# Editing a minibinder against a nuclear transport factor 2 family protein

The target, from Actinomycetota, is this sequence, which may be one domain of the protein: MTEEHPNAALVRRLFAAFGRDPKVIAAALSRDVVWRVPGNTAMSGEYRGPLDVVAFLRRTGTETEGTYRSSLHTVLADDDWAVAIYRAMGTRNGIDLDVDQALVMRISDGRITEVTAVPLDSSFDAFWA

The starting binder has 85 residues: MEIKEIKFTKEEIKLIAKLLKKYSSGSPFGKKLIEYFENEEVTYDDVEMLIEVYEEVYPEDEYNEEDKKIFKEVKKILKKYKKLQ

The two are predicted to dock like this:
């Protein structure tokens, strides 16, 4: 039997749905979810509710002409929290991105209620300017 | 290869934005999202995604009569453009 926490499995399903299945993404999120992208880039801000979040995620694809990819390295989770560390790659406006990033997530009742995007490299801001 | 040959009319974009405004207008980002759709080319896939997520988040018994009308009209627009693909 796998010993993986159910919240880690939820996050893996979320990452597998990126760029493919907006219904699966929306189903992983609470109706009152808040997804925070810090900084002062074109993509920075708070995205409230599953519709806003899915639209934001869709925008990452269109802004990069379909090249944006997220490759999951590690998921750590307990009853209340999850952290995903992943490789983000893409091309936008002639600038290449290939960095590690994190999502820090709060989870309640099997749904993600808060997400904070955490860039692990300073090139994030230049890419999303 | 993605095909972006089909464009919505300005009136169709306004109707789609009305749906977005109703469900996103409670946040500062909701205004930005509507502006994004109005100022950029909106694809069939974008609108289909909106409908799919809307149906996942809001069960039909939560729709008021205005919502049902907007939803029905947006679906009619999608069906029109599906025939052209």
């Amino acid at each position: 039997m796998t010993e993986e926490h159910p919240n880690a499995a939820l996050v893996r399903r979320l990452f597998a749905a990126f760029g493919r299945d907006p219904k699966v993404i929306a189903a992983a999120l609470s109706r009152d979810v808040v997804w925070r992208v810090p900084g002062n880039t074109a993509m920075s801000g708070e995205y409230r509710g599953p519709l806003d979040v899915v639209a934001f995620l869709r925008r990452t694809g269109t802004e990069t002409e379909g090249t944006y990819r997220s490759s999951l390295h590690t998921v750590l989770a307990d009853d209340d929290w999850a952290v995903a560390i992943y490789r983000a790659m893409g091309t936008r406006n002639g600038i290449d991105l290939d960095v590690d990033q994190a999502l820090v997530m709060r989870i309640s009742d099997g749904r993600i209620t808060e997400v904070t995007a955490v860039p692990l490299d300073s090139s994030f801001d230049a890419f999303w300017a | 290869m993605e095909i972006k040959e089909i464009k919505f009319t300005k009136e169709e974009i306004k109707l789609i934005a009305k749906l977005l405004k109703k469900y996103s207008s409670g946040s500062p980002f909701g205004k930005k999202l509507i502006e994004y759709f109005e100022n950029e080319e909106v694809t069939y896939d974008d609108v289909e995604m909106l409908i799919e997520v809307y149906e996942e988040v809001y069960p039909e018994d939560e729709y008021n009569e205005e919502d049902k009308k907007i939803f029905k009209e947006v679906k009619k627009i999608l069906k029109k453009y599906k025939k052209l693909q």

The site on the target includes a helical patch around Pro22, Lys23, Ala26 and Ala27, nearby Arg31, a loop and strand from Thr41 to Arg48, and a helix from Pro50 to Arg59. All structures and binding outcomes here are computational estimates, and none has been measured. Each mutant edits the current lead and is compared with it.

## 1. What does M49Q + V53L do?

Result: The calculation disfavors it. The edits make position 49 polar and position 53 larger, both in binder helix 3. Neither the start nor the mutant docks reliably, so contacts offer no explanation. The start remains the current lead.

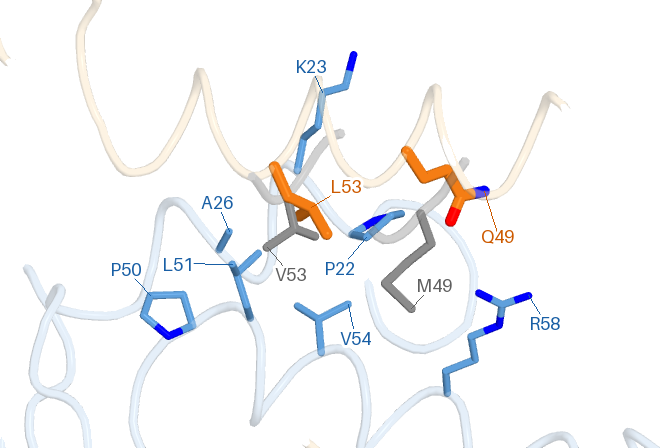
V53L and M49Q near target Pro22, Val54 and Arg58, with old side chains gray, new ones orange and target residues blue. Only one of the repeated predictions is pictured each time, with dashes for its possible hydrogen bonds; the text follows the consensus of the predictions, so the two can differ.

## 2. How does L50Y + Y58F fare?

Result: The predicted effect is positive, and both edits are kept. The binder now docks credibly, with its helix 3 Tyr50 against target Ala55 and its loop residue Phe58 against target Arg31. Aromatic rings suit a methyl group and arginine's flat face, though either edit could be responsible.

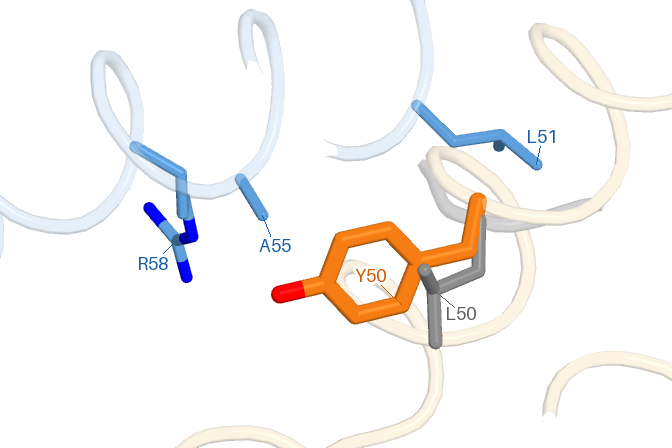
L50Y beside target Leu51, Ala55 and Arg58.

## 3. What comes of P28H + D46G?

Result: Predicted binding is about the same, and the current lead stays. Binder position 28, in helix 2, makes no lasting contact either way. In helix 3, glycine gives up Asp46's salt bridge to target Arg58, suggesting that this bridge is dispensable.

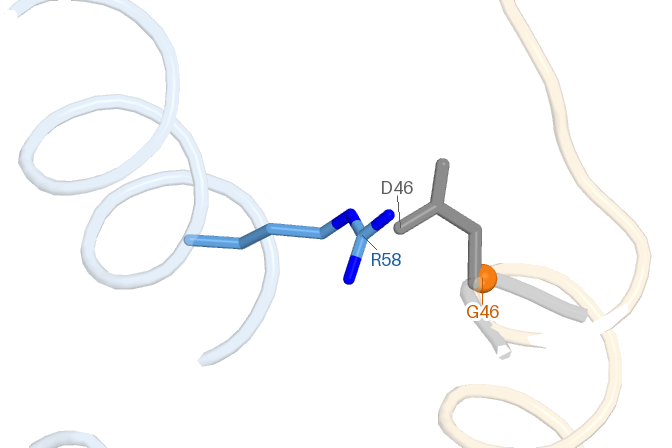
D46G beside target Arg58.

## 4. What about Y23E + E56V?

Result: This pair is predicted to strengthen binding and joins the current lead. Binder Val56, in helix 3, keeps the glutamate's contacts with target Ala26 and Ala27 and adds Lys23. A nonpolar side chain plausibly suits those alanines better.

In binder helix 1, Glu23 lets go of target Leu51, which the tyrosine touched. Binder Lys32 also trades a close approach to target Arg59 for a salt bridge with Asp52, so the credit cannot be assigned.

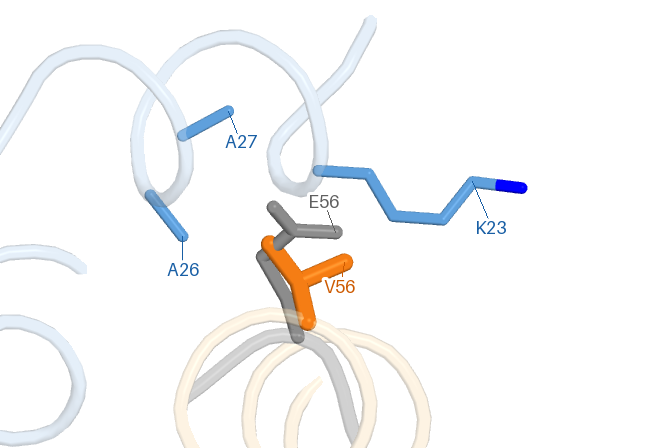
E56V beside target Lys23, Ala26 and Ala27.

## 5. How does S24G + F58D compare?

Result: The predicted effect is strongly negative, and reliable docking is lost. Both edits lie in binder loops. Ser24 had no lasting contact, whereas Phe58 lay against target Arg31. Aspartate could pair with arginine in principle, but cannot replace a ring's broad surface, which may matter more here.

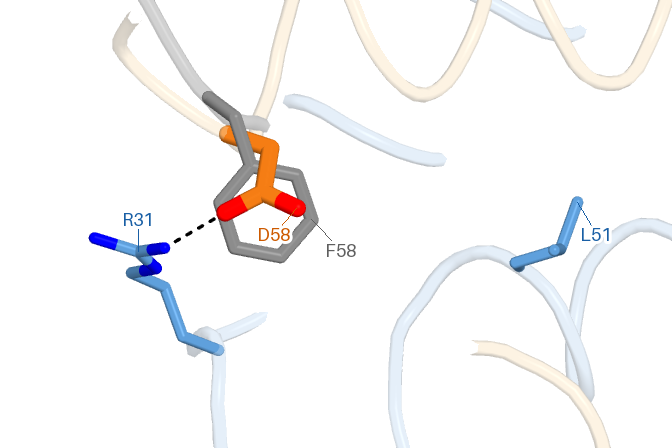
F58D beside target Arg31 and Leu51.

## 6. What follows from L20F + F29M + E52Q?

Result: The mutant is disfavored by the calculation and set aside. Binder Phe20 still touches target Leu51, and binder Gln52 still touches target Lys23. In helix 2, Met29 keeps target Ala55 but exchanges Leu51 and Asp52 for Tyr47, Phe56 and Arg59.

Binder Ser24 and Ser27 gain hydrogen bonds to target Asp52, while binder Lys32 loses its bridge there and approaches target Arg59. That repulsion may contribute.

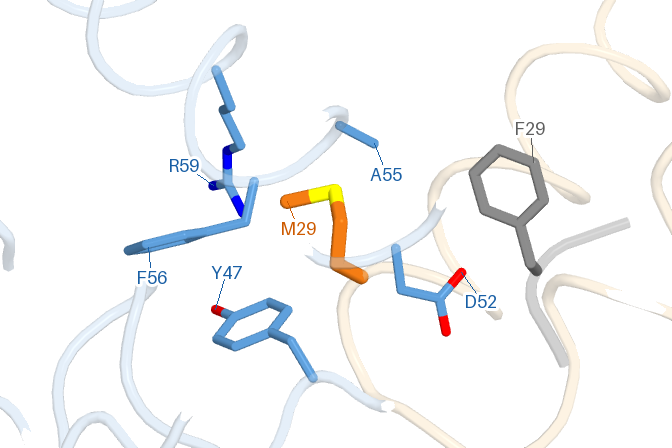
F29M near target Tyr47, Ala55, Phe56 and Arg59, with the old binder laid onto the new pose.

## 7. What does E52M + E62K change?

Result: It is predicted to weaken binding sharply, leaving no dependable pose. Binder Glu52 lay against target Lys23, and Glu62, in helix 4, formed a salt bridge with target Arg31. Removing both acids and putting lysine near arginine probably makes a poor charge match.

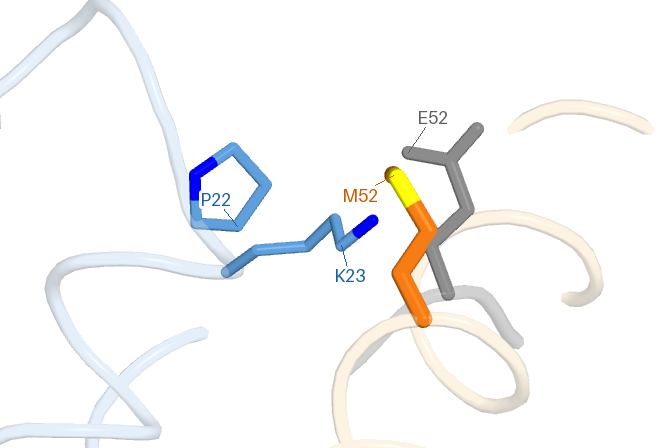
E52M beside target Pro22 and Lys23.

## 8. Where does S24V + S25R + V57E lead?

Result: The calculation strongly disfavors it, and docking becomes uncertain. Neither binder loop serine had a lasting contact. Binder Val57, ending helix 3, touched target Pro50 and Arg31, with a backbone hydrogen bond to the latter. Glutamate may be too long or too charged for that spot, though it is not tested alone.

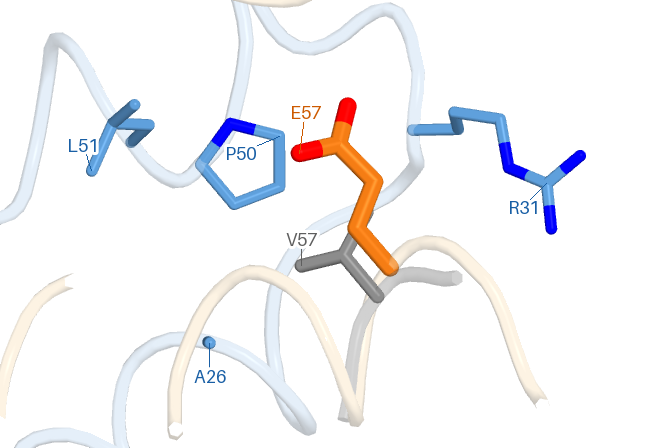
V57E near target Ala26, Arg31, Pro50 and Leu51.

## 9. How does M49Y + V53Y + V56R perform?

Result: The predicted effect is large and negative, with no settled pose. Binder Met49 touched target Pro22, Val54 and Arg58, while Val53 nestled among target Pro22, Ala26, Leu51 and Val54. Tyrosines probably crowd this snug surface, and binder Arg56 would bring positive charge toward target Lys23.

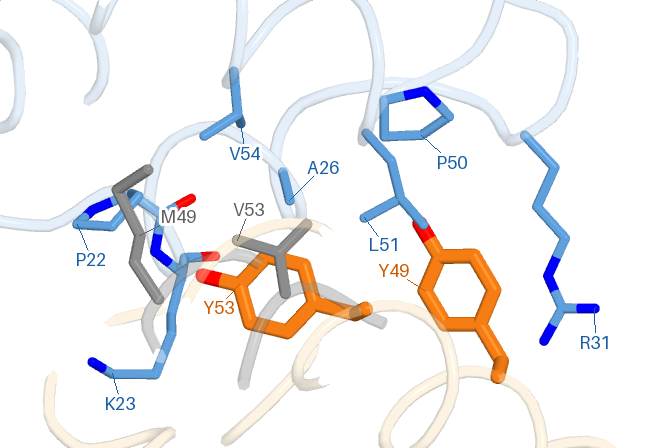
V53Y and M49Y near target Pro22, Ala26, Leu51 and Val54.

## 10. What happens with D46Y + V56A?

Result: Predicted binding weakens greatly, and the binder has no reliable placement. Alanine offers less surface than binder Val56 did to target Lys23, Ala26 and Ala27. Tyrosine removes the bridge to target Arg58, but mutant 3 tolerated that loss, so added bulk or the smaller residue at 56 seems likelier to blame.

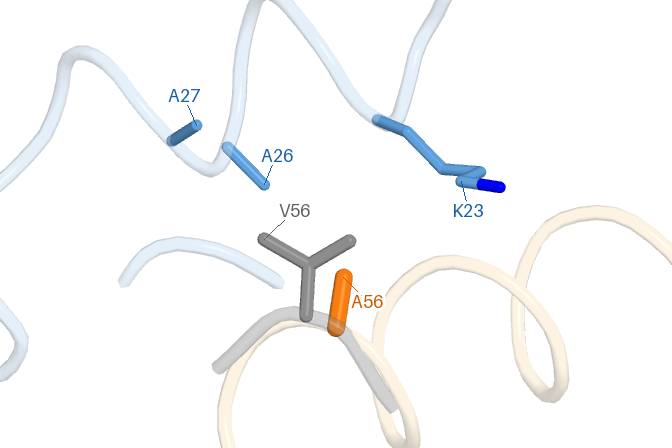
V56A beside target Lys23, Ala26 and Ala27.

## 11. What is the effect of P28K + Y36E?

Result: The calculation favors this pair, which is carried forward. Both binder helix 2 positions previously lacked lasting contacts. Lys28 now lies along target Tyr47 and hydrogen-bonds to the backbone of Ala42 and Ser44, a job suited to its long stem and amine tip. Binder Glu36 forms salt bridges with target Arg58 and Arg59.

The pose also shifts. Binder Ser25 and Ser27 gain hydrogen bonds to target Asp52, binder Lys32 loses its bridge there, and binder Phe29 leaves target Leu51 and Asp52.

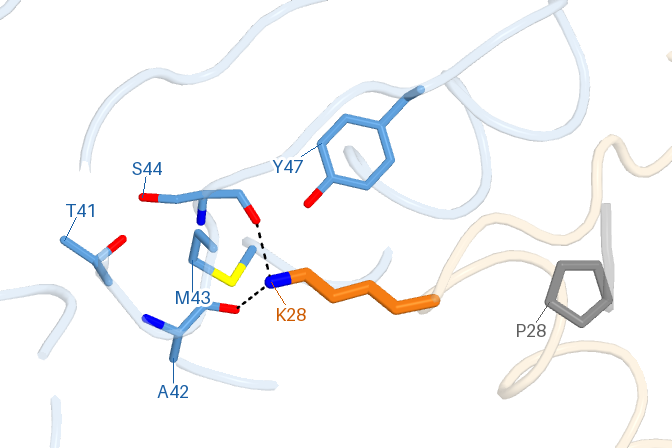
P28K near target Ala42, Ser44 and Tyr47, with the old binder laid onto the new pose.

## 12. What does F29L + D46W + E52F yield?

Result: It is heavily disfavored by the calculation and no longer docks convincingly. Binder Phe29 spanned target Met43, Tyr47, Ala55, Phe56 and Arg59, a pocket that leucine may underfill. The other edits put bulky rings in place of acids facing target Arg58 and Lys23, and could also be responsible.

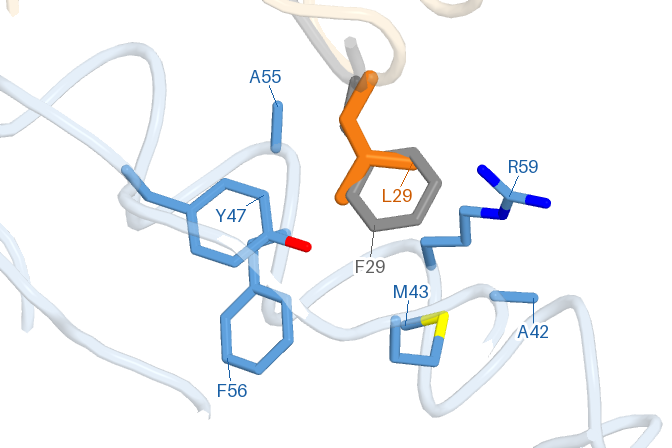
F29L among target Met43, Tyr47, Ala55, Phe56 and Arg59.

## 13. How does L20Y + V56D turn out?

Result: The predicted effect is strongly negative. Binder Tyr20 keeps target Leu51 and adds a hydrogen bond to Asp52, but binder Asp56 retains only target Lys23, abandoning Ala26 and Ala27. A short, charged side chain probably covers those alanines poorly. Binder Lys28 and Phe29 also lose contacts with target Ala42 and Met43, respectively.

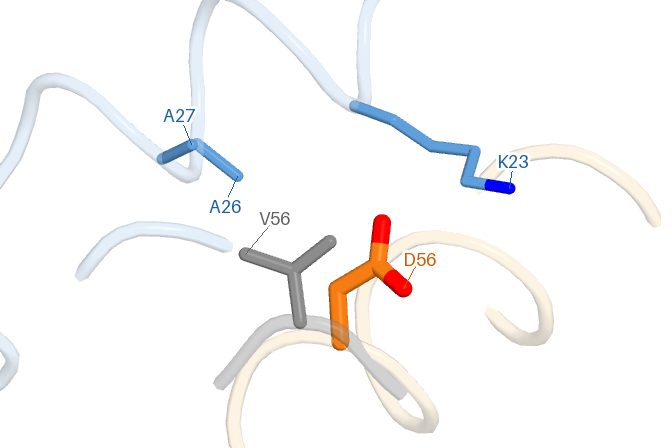
V56D beside target Lys23, Ala26 and Ala27.

## 14. What about S25R + G30M + V57S?

Result: The trio is predicted to strengthen binding and becomes the current lead. In binder helix 2, Met30 covers target Leu51, Asp52 and Ala55, where glycine hardly reached, plausibly filling a gap. Binder Arg25 loses serine's side-chain bond to target Asp52 but keeps the backbone one and lies against target Arg48.

Binder Ser57 keeps target Pro50 while releasing Arg31. Binder Gly26 gains a backbone bond to target Asp52, and binder Tyr54 and Phe58 reach target Leu51. Evidently S25R, also in mutant 8, is tolerable in this company.

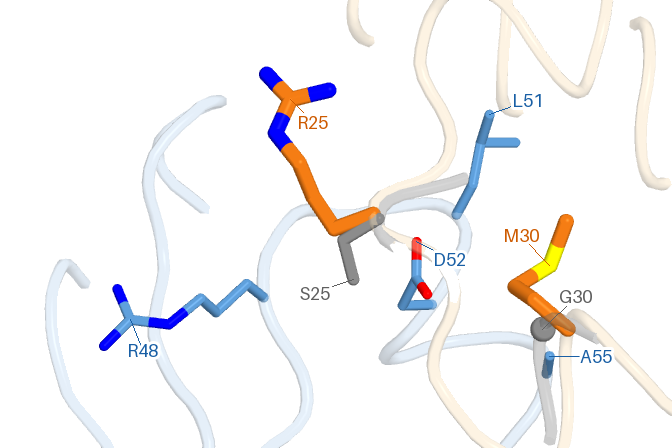
S25R and G30M near target Arg48, Leu51, Asp52 and Ala55.

## 15. How does E23D + R25M fare?

Result: The calculation disfavors it by a wide margin. Binder Asp23 touches target Leu51 and bonds to its backbone, where glutamate only grazed it. However, binder Met25 loses arginine's contacts with target Arg48 and Asp52, and binder Gly26 and Ser27 lose their backbone bonds to Asp52. The loop's loosened grip probably outweighs the gain.

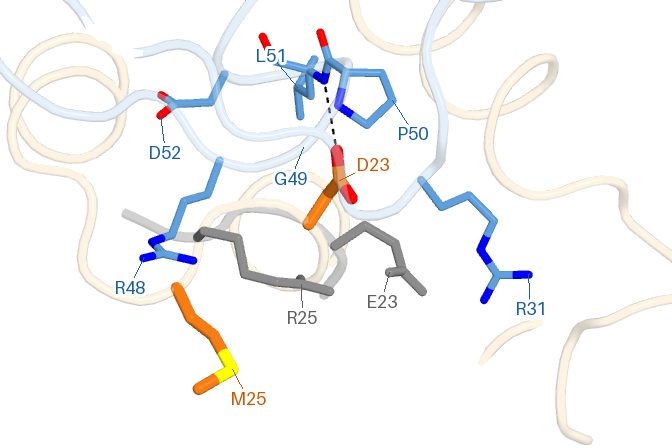
E23D and R25M near target Arg48, Leu51 and Asp52.

## 16. What comes of S24N + G26Y?

Result: Predicted binding is much weaker. Neither new binder residue holds a lasting contact, and the backbone bonds from binder positions 25 and 26 to target Asp52 disappear. Glycine may allow a loop shape that tyrosine resists, although S24N could contribute.

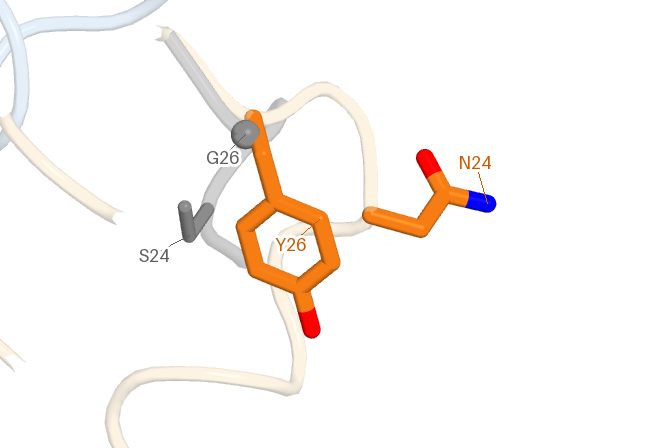
S24N and G26Y, with the old binder laid onto the new pose and no target residue close enough to draw.

## 17. What does D46Q + E62M do?

Result: The predicted effect is positive, and both edits are kept. Binder Gln46 only grazes target Arg58 and binder Met62 has no lasting contact, so both salt bridges are gone. Binder Glu60 takes over at target Arg31, while binder Tyr54 leaves target Leu51. These contacts do not clearly explain the gain.

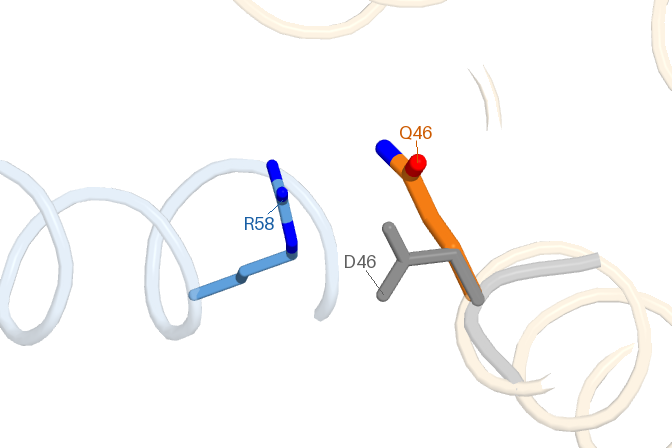
D46Q beside target Arg58.

## What does this target want from a binder?

Mutant 17 is the overall best, with a confidently modelled interface and far stronger predicted binding than the start: MEIKEIKFTKEEIKLIAKLLKKESRGSKFMKKLIEEFENEEVTYDQVEMYIEVYEVSFPEDMYNEEDKKIFKEVKKILKKYKKLQ

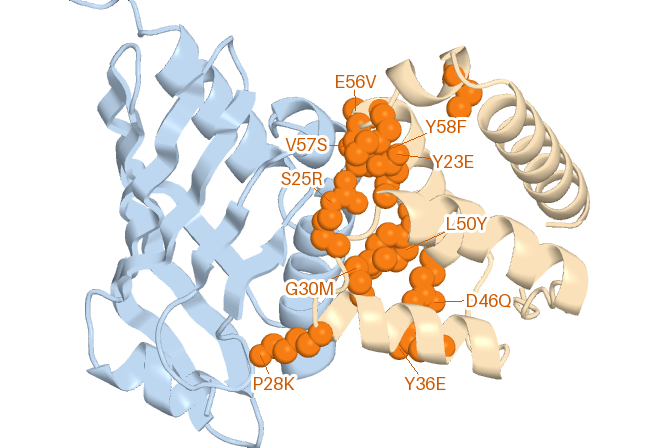
The final complex, with the target pale blue, the binder pale orange and side chains that differ from the start as orange spheres.

The predictions favor a nonpolar core, though edits came in groups and individual roles are inferred. Binder Met49, Val53 and Val56 cover the target's Pro22, Ala26, Ala27 and Val54 surface. Binder Phe29 fills the pocket by target Tyr47 and Phe56, while binder Leu20, Met30, Tyr50 and Phe58 gather around target Leu51 and Ala55.

Around that core, they favor a binder loop of Arg25, Gly26 and Ser27 whose backbone hydrogen-bonds to target Asp52, a long Lys28 reaching the target's Ala42 and Ser44 backbone, and acids at binder 52 and 60 facing target Lys23 and Arg31. The salt bridges from binder 46 and 62 appear dispensable.

The predictions argue against large rings at binder 26, 46, 49 and 53, smaller or charged replacements for Val56, acids at 57 and 58, and lysine at 62 near target Arg31.